Student: The target is an acyl carrier protein from Streptomyces: MTDAVFDTVRDCAVEVLQVAPDEVTEDAVFTEHLGATSLTLVELIMAIEEASGVDLPDTGVESVRTVRDACELVRGRL

The starting antibody Fv is: VH: QVQLQESGPGLVAPSQSLSITCTVSGFSLTKYTVNWVRQPPGKGLEWLGMISALGVTFYNSALKSRLSISKDNSKSQVFLKMNSLHTDDTARYYCARLAVLSPAYWGQGTTVTVSS VL: DIVLTQSPASLSASVGETVTITCRASGNVRKYLAWYQQKQGKSPQLLVYYASLLGDGVPSRFSGSGSGTQYSLKINSLQPDDFGSYYCQHLRAGPRTFGGGTKLEIK

Here is the predicted structure of the unmutated complex.
Amino acid sequence: MTDAVFDTVRDCAVEVLQVAPDEVTEDAVFTEHLGATSLTLVELIMAIEEASGVDLPDTGVESVRTVRDACELVRGRL
Amino acid sequence: QVQLQESGPGLVAPSQSLSITCTVSGFSLTKYTVNWVRQPPGKGLEWLGMISALGVTFYNSALKSRLSISKDNSKSQVFLKMNSLHTDDTARYYCARLAVLSPAYWGQGTTVTVSS
Amino acid sequence: DIVLTQSPASLSASVGETVTITCRASGNVRKYLAWYQQKQGKSPQLLVYYASLLGDGVPSRFSGSGSGTQYSLKINSLQPDDFGSYYCQHLRAGPRTFGGGTKLEIK
Repeated sequence: MTDAVFDTVRDCAVEVLQVAPDEVTEDAVFTEHLGATSLTLVELIMAIEEASGVDLPDTGVESVRTVRDACELVRGRL
Repeated sequence: QVQLQESGPGLVAPSQSLSITCTVSGFSLTKYTVNWVRQPPGKGLEWLGMISALGVTFYNSALKSRLSISKDNSKSQVFLKMNSLHTDDTARYYCARLAVLSPAYWGQGTTVTVSS
Repeated sequence: DIVLTQSPASLSASVGETVTITCRASGNVRKYLAWYQQKQGKSPQLLVYYASLLGDGVPSRFSGSGSGTQYSLKINSLQPDDFGSYYCQHLRAGPRTFGGGTKLEIK
């Protein structure tokens, strides 16, 4: 395991968005590639905060577009 | 099936330290946060602290000077340590995988009595 | 830490009645609020998460609502099995405090 943050975000995306793990790449766009809606993106951010233990900024939901974006938010708060 | 089980000392003297081990199965500590909660006899639930999948810890501010939470991912164990015990620390201690979006899982709890 | 003020502390009601329990947070918890039921001698059981979503297997007579700092749990048509203690908890990252609890007793 070379990237614990990515693994955490991927696992949350699998659980919340009901996608396969191999669909979750760093460049994947939540809405376009992973089927996220505005509601499920909120739920995803909540799951990521729970699993990672970081407190993400309120604006993070509105600015997160790709898996990489989510990972960067978590890394910036560690 | 997800399970958590607490193992603690039962009886501890005042001023000593409490150590409780939570052994988990059915999930990986690298994927889920584990929380510690206690409940004094006849009283409500009190959140003590947590350790995240990434190893980030948070503590109840009123207790943080006496608390330490750690884990061993390979042994599927989470550890709670509390120093400088008082009789008010008598409670049932739980470890739990609390849920924002998924089912919550609680251990059965272990009773700790702080008494001379 | 965000403080949750739960009211009432105790409540007596009859089977078939509807009751409402409230939880006020000292800061915005962004609907990261759960409700638990605890029977005497048992571990707490999840009822509601994200303020209004029912946990698995929870009867639809339970409902949660609220946003920001004000949240409620409503129990329609109380059944004998509903008597016990109820707790709110916020789950916004960081400290995850509980409300003081509400004992719901049969009248």

Tutor: All structures and outcomes here come from computational prediction, with nothing measured in a lab.

Student: Numbering each chain sequentially, what happens with heavy Ser52 to Ala plus light Ala93 to Ser?

Tutor: The mutant comes out far behind in the prediction. Heavy Ser52 originally hydrogen-bonds to the backbone of target Ser52, and light Ala93 rests against target Asp55. The mutant has no reliable placement, so its contacts are unknown.

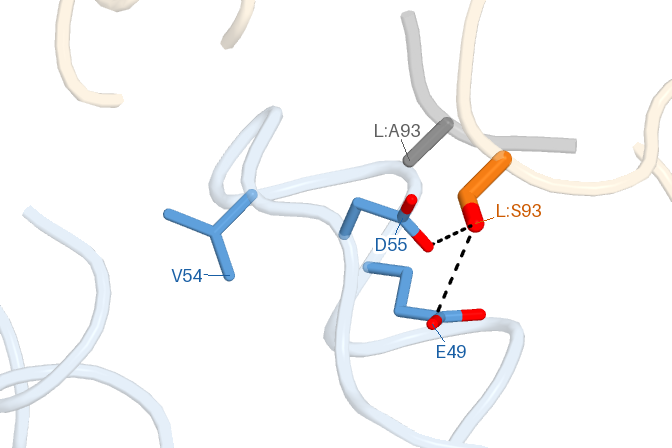
Light Ala93 to Ser near target Glu49, Val54 and Asp55, with the old side chain gray, the new one orange and target residues blue. The close-ups each come from a single predicted structure, whose polar contacts are dashed; only those that persist from model to model count as bonds in the text.

Student: And heavy Ser52 to Ala alone?

Tutor: It is a poorer predicted binder, again with an uncertain pose. Alanine has no hydroxyl, so losing that hydrogen bond from CDR-H2 is the likely cost.

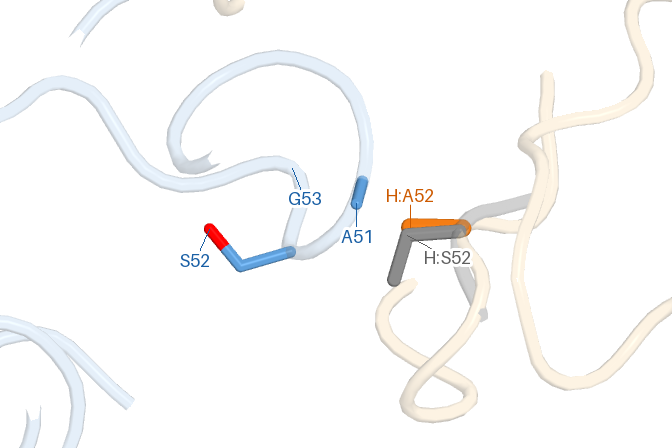
Heavy Ser52 to Ala, with target Ala51, Ser52 and Gly53.

Student: What about light Leu33 to Met with light Ala93 to Ser?

Tutor: The pair is predicted to be tolerated, leaving the starting design as the running best. Neither residue at light 33 contacts the target consistently. Light Ser93 adds a hydrogen bond to target Asp55, without a net gain.

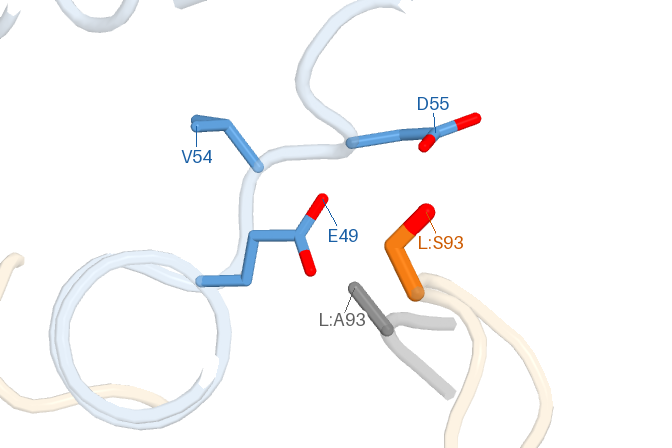
Light Ala93 to Ser, with target Glu49, Val54 and Asp55.

Student: Heavy Tyr32 to Phe and heavy Asn35 to Asp?

Tutor: The prediction hardly moves. Heavy Tyr32 only grazes target Glu15, and neither new residue makes a lasting contact, so little seems at stake. Heavy Val100 does lose touch with target Met46.

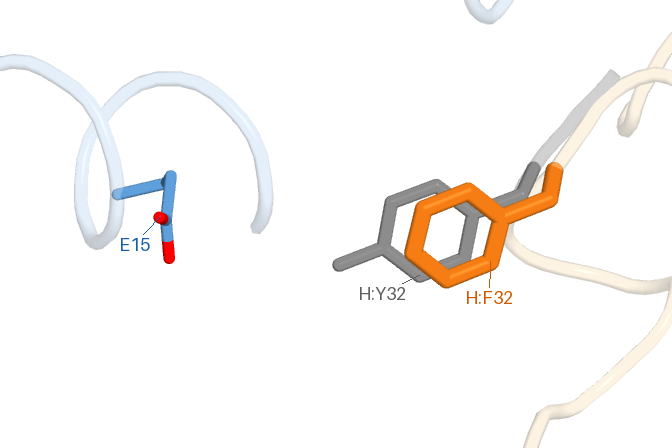
Heavy Tyr32 to Phe, with target Glu15.

Student: How does light Tyr32 to Arg fare?

Tutor: It comes out level in the prediction and is not kept. This CDR-L1 tyrosine lies against target Met46 and hydrogen-bonds to Glu49. Arginine instead forms salt bridges with target Glu49 and Asp58 and bonds to the Leu56 backbone. Light Arg30 loses its own bridge to Glu49, so the gains and losses may cancel.

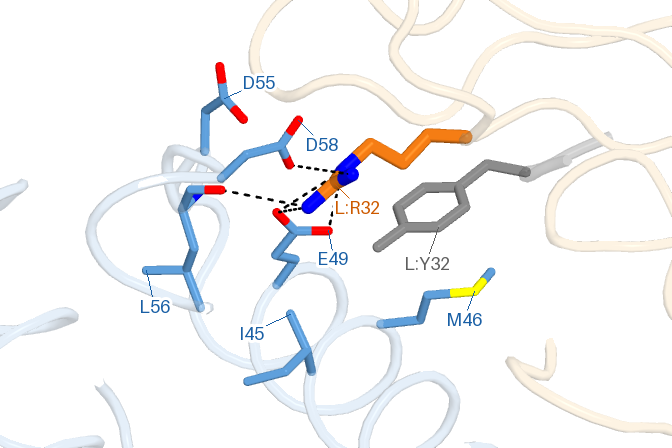
Light Tyr32 to Arg, with target Met46, Glu49, Leu56 and Asp58.

Student: Heavy Leu54 to Thr with heavy Ser102 to Pro?

Tutor: They are predicted to be very damaging, and no dependable pose emerges. Heavy Leu54 covers target Ala4 and Ser52, while heavy Ser102 just brushes Glu15. Threonine offers less nonpolar surface and proline could constrain CDR-H3, but either might be responsible.

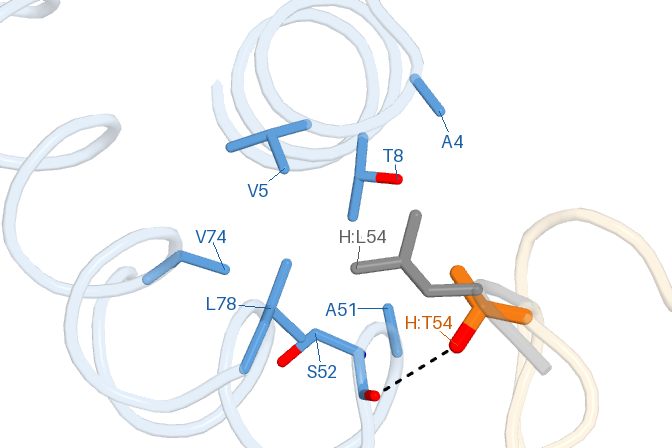
Heavy Leu54 to Thr, with target Ala4, Val5, Ser52 and Leu78.

Student: What does heavy Leu98 to Ile do?

Tutor: It gives a much poorer predicted binder, with no settled placement. The leucine's faint contact with target Glu50 does not explain that. Perhaps branching closer to the backbone disturbs CDR-H3.

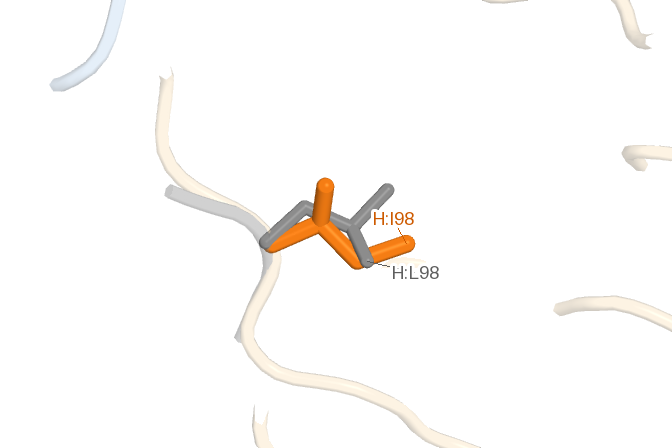
Heavy Leu98 to Ile, with no target residue close enough to draw.

Student: Heavy Tyr32 to Glu and light Arg92 to Asn?

Tutor: This mutant falls far behind in the prediction and cannot be placed reliably. Asparagine cannot reproduce light Arg92's salt bridges to target Asp55 and Asp58, and the new glutamate may repel target Glu15. Both shift the binder toward negative charge against an acidic surface, though their effects are inseparable.

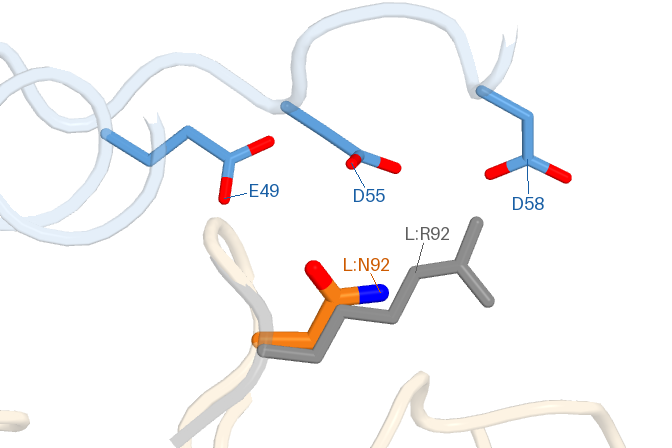
Light Arg92 to Asn, with target Glu49, Asp55 and Asp58.

Student: And heavy Pro103 to Lys?

Tutor: It is predicted to be advantageous and becomes the running best. Neither residue makes a consistent target contact, so the effect looks indirect, perhaps through CDR-H3 flexibility or added positive charge. Heavy Tyr32 settles against target Glu15, and heavy Thr33 against Glu50. However, light Arg30 loses its bridges to target Glu49 and Asp55, and light Tyr32 its hydrogen bond to Glu49.

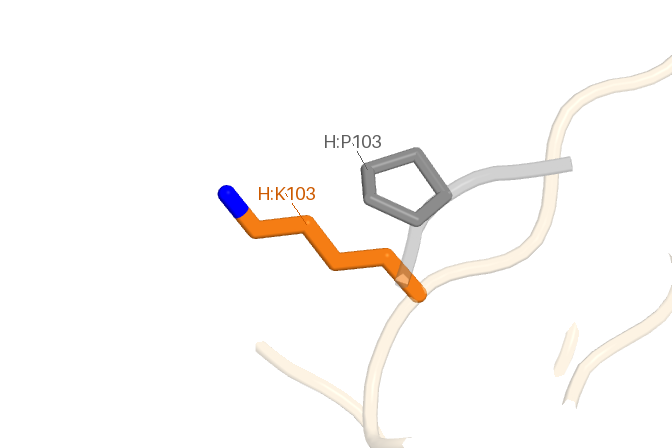
Heavy Pro103 to Lys, with no target residue close enough to draw.

Student: On that background, what about light Tyr50 to Leu and light Arg96 to Leu?

Tutor: The result is a poorer predicted binder. Light Leu50 keeps the tyrosine's contacts with target Val42 and Met46 and adds Glu43. Light Leu96 loses the salt bridge to target Glu50, which is the likelier cause, although it is not isolated.

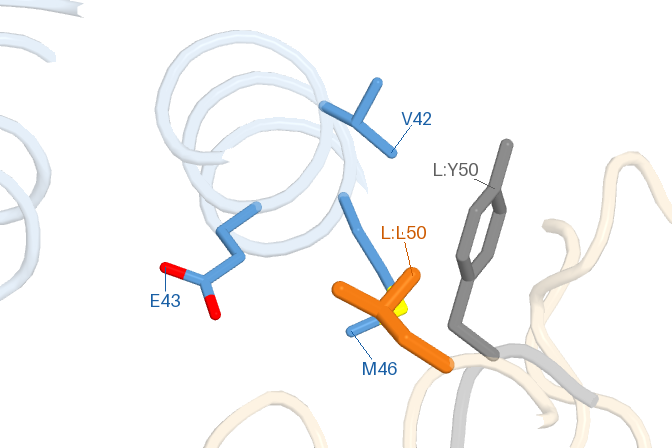
Light Tyr50 to Leu, with target Val42, Glu43 and Met46.

Student: Heavy Ala53 to Pro?

Tutor: The prediction puts it far behind, with its pose unresolved. Heavy Ala53 makes a backbone-to-backbone hydrogen bond with target Ala51. Proline lacks an amide hydrogen and restricts the loop, so it probably cannot preserve that fit.

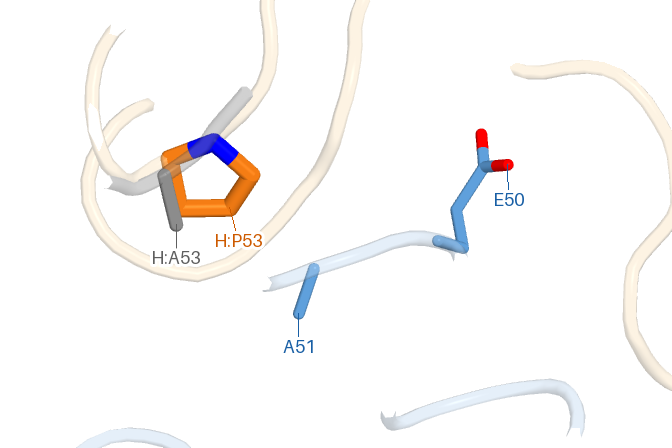
Heavy Ala53 to Pro, with target Glu50 and Ala51.

Student: Light Tyr49 to Asp?

Tutor: That is predicted to be damaging. This framework tyrosine hydrogen-bonds to target Glu43, whereas the shorter, negative aspartate makes no stable contact. The binder also seems to shift: heavy Lys31 and Tyr32 leave target Asp11 and Glu15, while heavy Leu54 gains contacts.

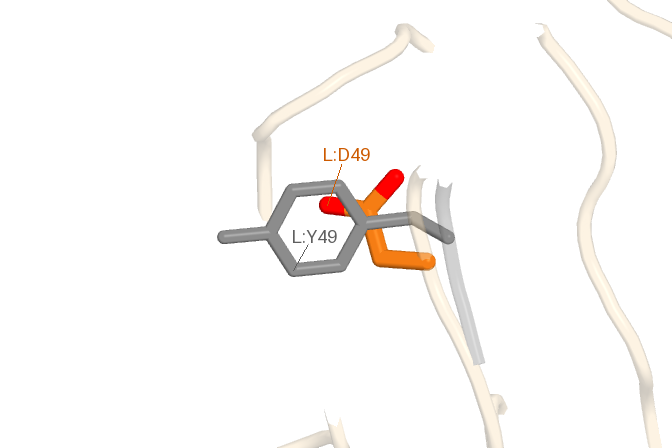
Light Tyr49 to Asp, with the old binder laid onto the new pose and no target residue close enough to draw.

Student: Heavy Thr33 to Asn together with heavy Leu101 to Tyr?

Tutor: They make a far poorer predicted binder, without a trustworthy pose. Heavy Thr33 hydrogen-bonds to the backbone of target Glu50, and heavy Leu101 leans on Glu43. Asparagine may miss that bond, or tyrosine may be too bulky.

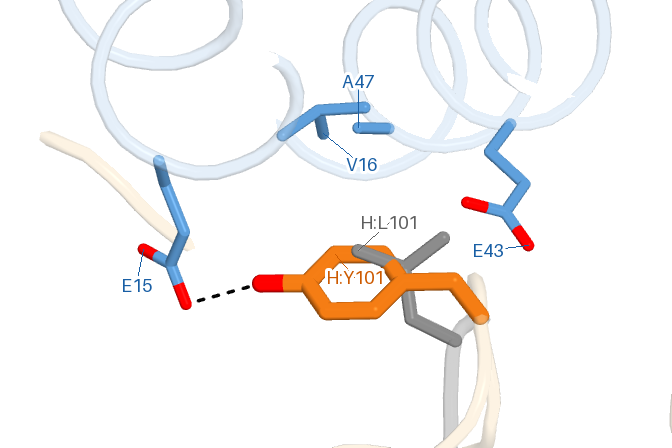
Heavy Leu101 to Tyr, with target Glu15, Val16, Glu43 and Ala47.

Student: What about heavy Lys31 to Asn?

Tutor: It comes out behind in the prediction. Both residues touch target Asp11, and light Tyr32 even regains its hydrogen bond to Glu49, so the contacts do not explain the drop. Possibly asparagine gives up a helpful charge without adding a bond in its place.

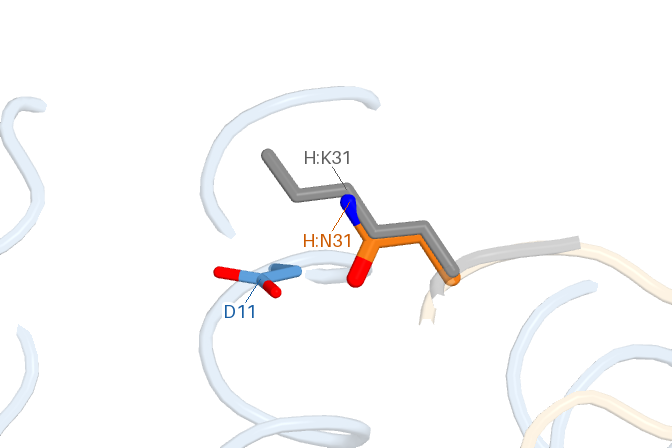
Heavy Lys31 to Asn, with target Asp11.

Student: Light Tyr32 to Lys and light Tyr50 to Glu?

Tutor: Together they are predicted to be strongly damaging. Light Lys32 trades contact with target Met46 for a salt bridge to Glu49. Light Glu50 keeps Met46 but loses Val42, and light Tyr49 loses its bond to target Glu43. Stripping both rings from this nonpolar patch may hurt, as may adding an acid near Glu43.

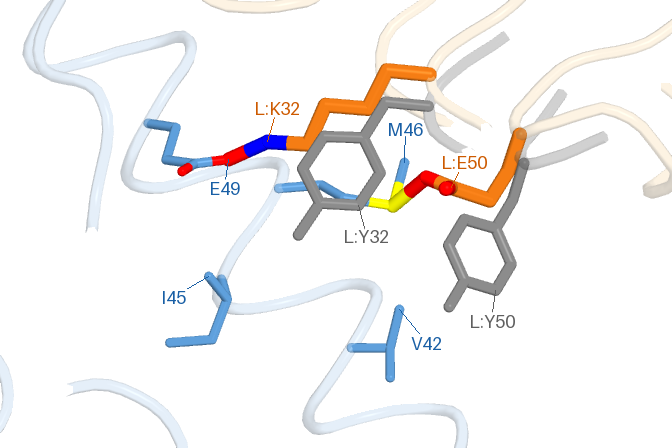
Light Tyr32 to Lys and light Tyr50 to Glu, with target Val42, Met46 and Glu49.

Student: Heavy Lys31 to Ser with light Tyr32 to Arg?

Tutor: This mutant comes out ahead in the prediction and becomes the running best. Heavy Ser31 adds a hydrogen bond to target Asp11. Light Arg32 stays against target Met46 and forms a salt bridge with Glu49, while light Arg30 recovers its bridges to Glu49 and Asp55 and bonds to the Leu56 backbone. The arginine mutation was neutral on the starting design, but the background differs here, so neither mutation can take sole credit.

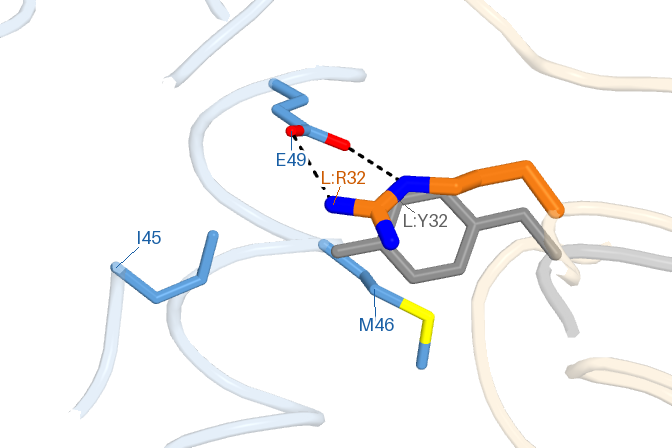
Light Tyr32 to Arg, with target Ile45, Met46 and Glu49.

Student: Which design is best overall?

Tutor: That last one, carrying heavy Lys31 to Ser, heavy Pro103 to Lys and light Tyr32 to Arg. It is a far better predicted binder than the start, though its modelled interface is only moderately certain.

Its sequence is: VH: QVQLQESGPGLVAPSQSLSITCTVSGFSLTSYTVNWVRQPPGKGLEWLGMISALGVTFYNSALKSRLSISKDNSKSQVFLKMNSLHTDDTARYYCARLAVLSKAYWGQGTTVTVSS VL: DIVLTQSPASLSASVGETVTITCRASGNVRKRLAWYQQKQGKSPQLLVYYASLLGDGVPSRFSGSGSGTQYSLKINSLQPDDFGSYYCQHLRAGPRTFGGGTKLEIK

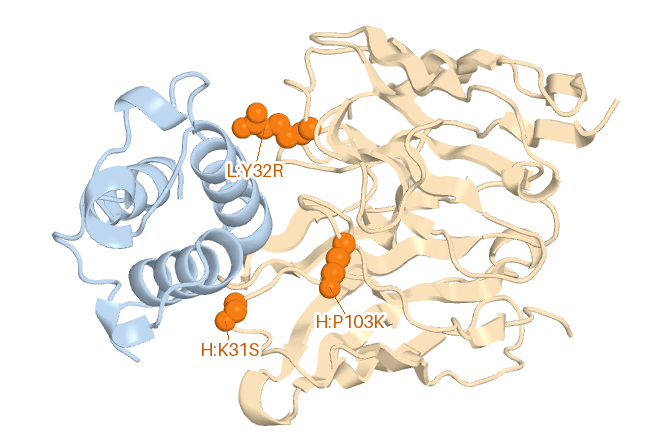
The whole final complex, with the target pale blue, the binder pale orange and side chains that differ from the start as orange spheres.

Student: So what does this target want?

Tutor: The predictions favor positive side chains facing its acids: arginines at light 30, 32 and 92 around target Glu49, Asp55 and Asp58, and at light 96 against Glu50. They favor hydrogen bonds from heavy Thr33, Ser52 and Ala53 to the target backbone at Glu50 through Ser52. Hydroxyls at heavy 31, heavy 32 and light 49 suit target Asp11, Glu15 and Glu43. Nonpolar surface belongs at light 50 and heavy 100 over target Met46, and at heavy 54 against Ala4, Val5 and Leu78.

They also favor lysine over proline at heavy 103, and leucine over isoleucine at heavy 98, despite little direct contact. Mutants that lose interface arginines, put acids at light 49 or 50, or place proline at heavy 53 all fall behind in the prediction, so those are the changes to avoid.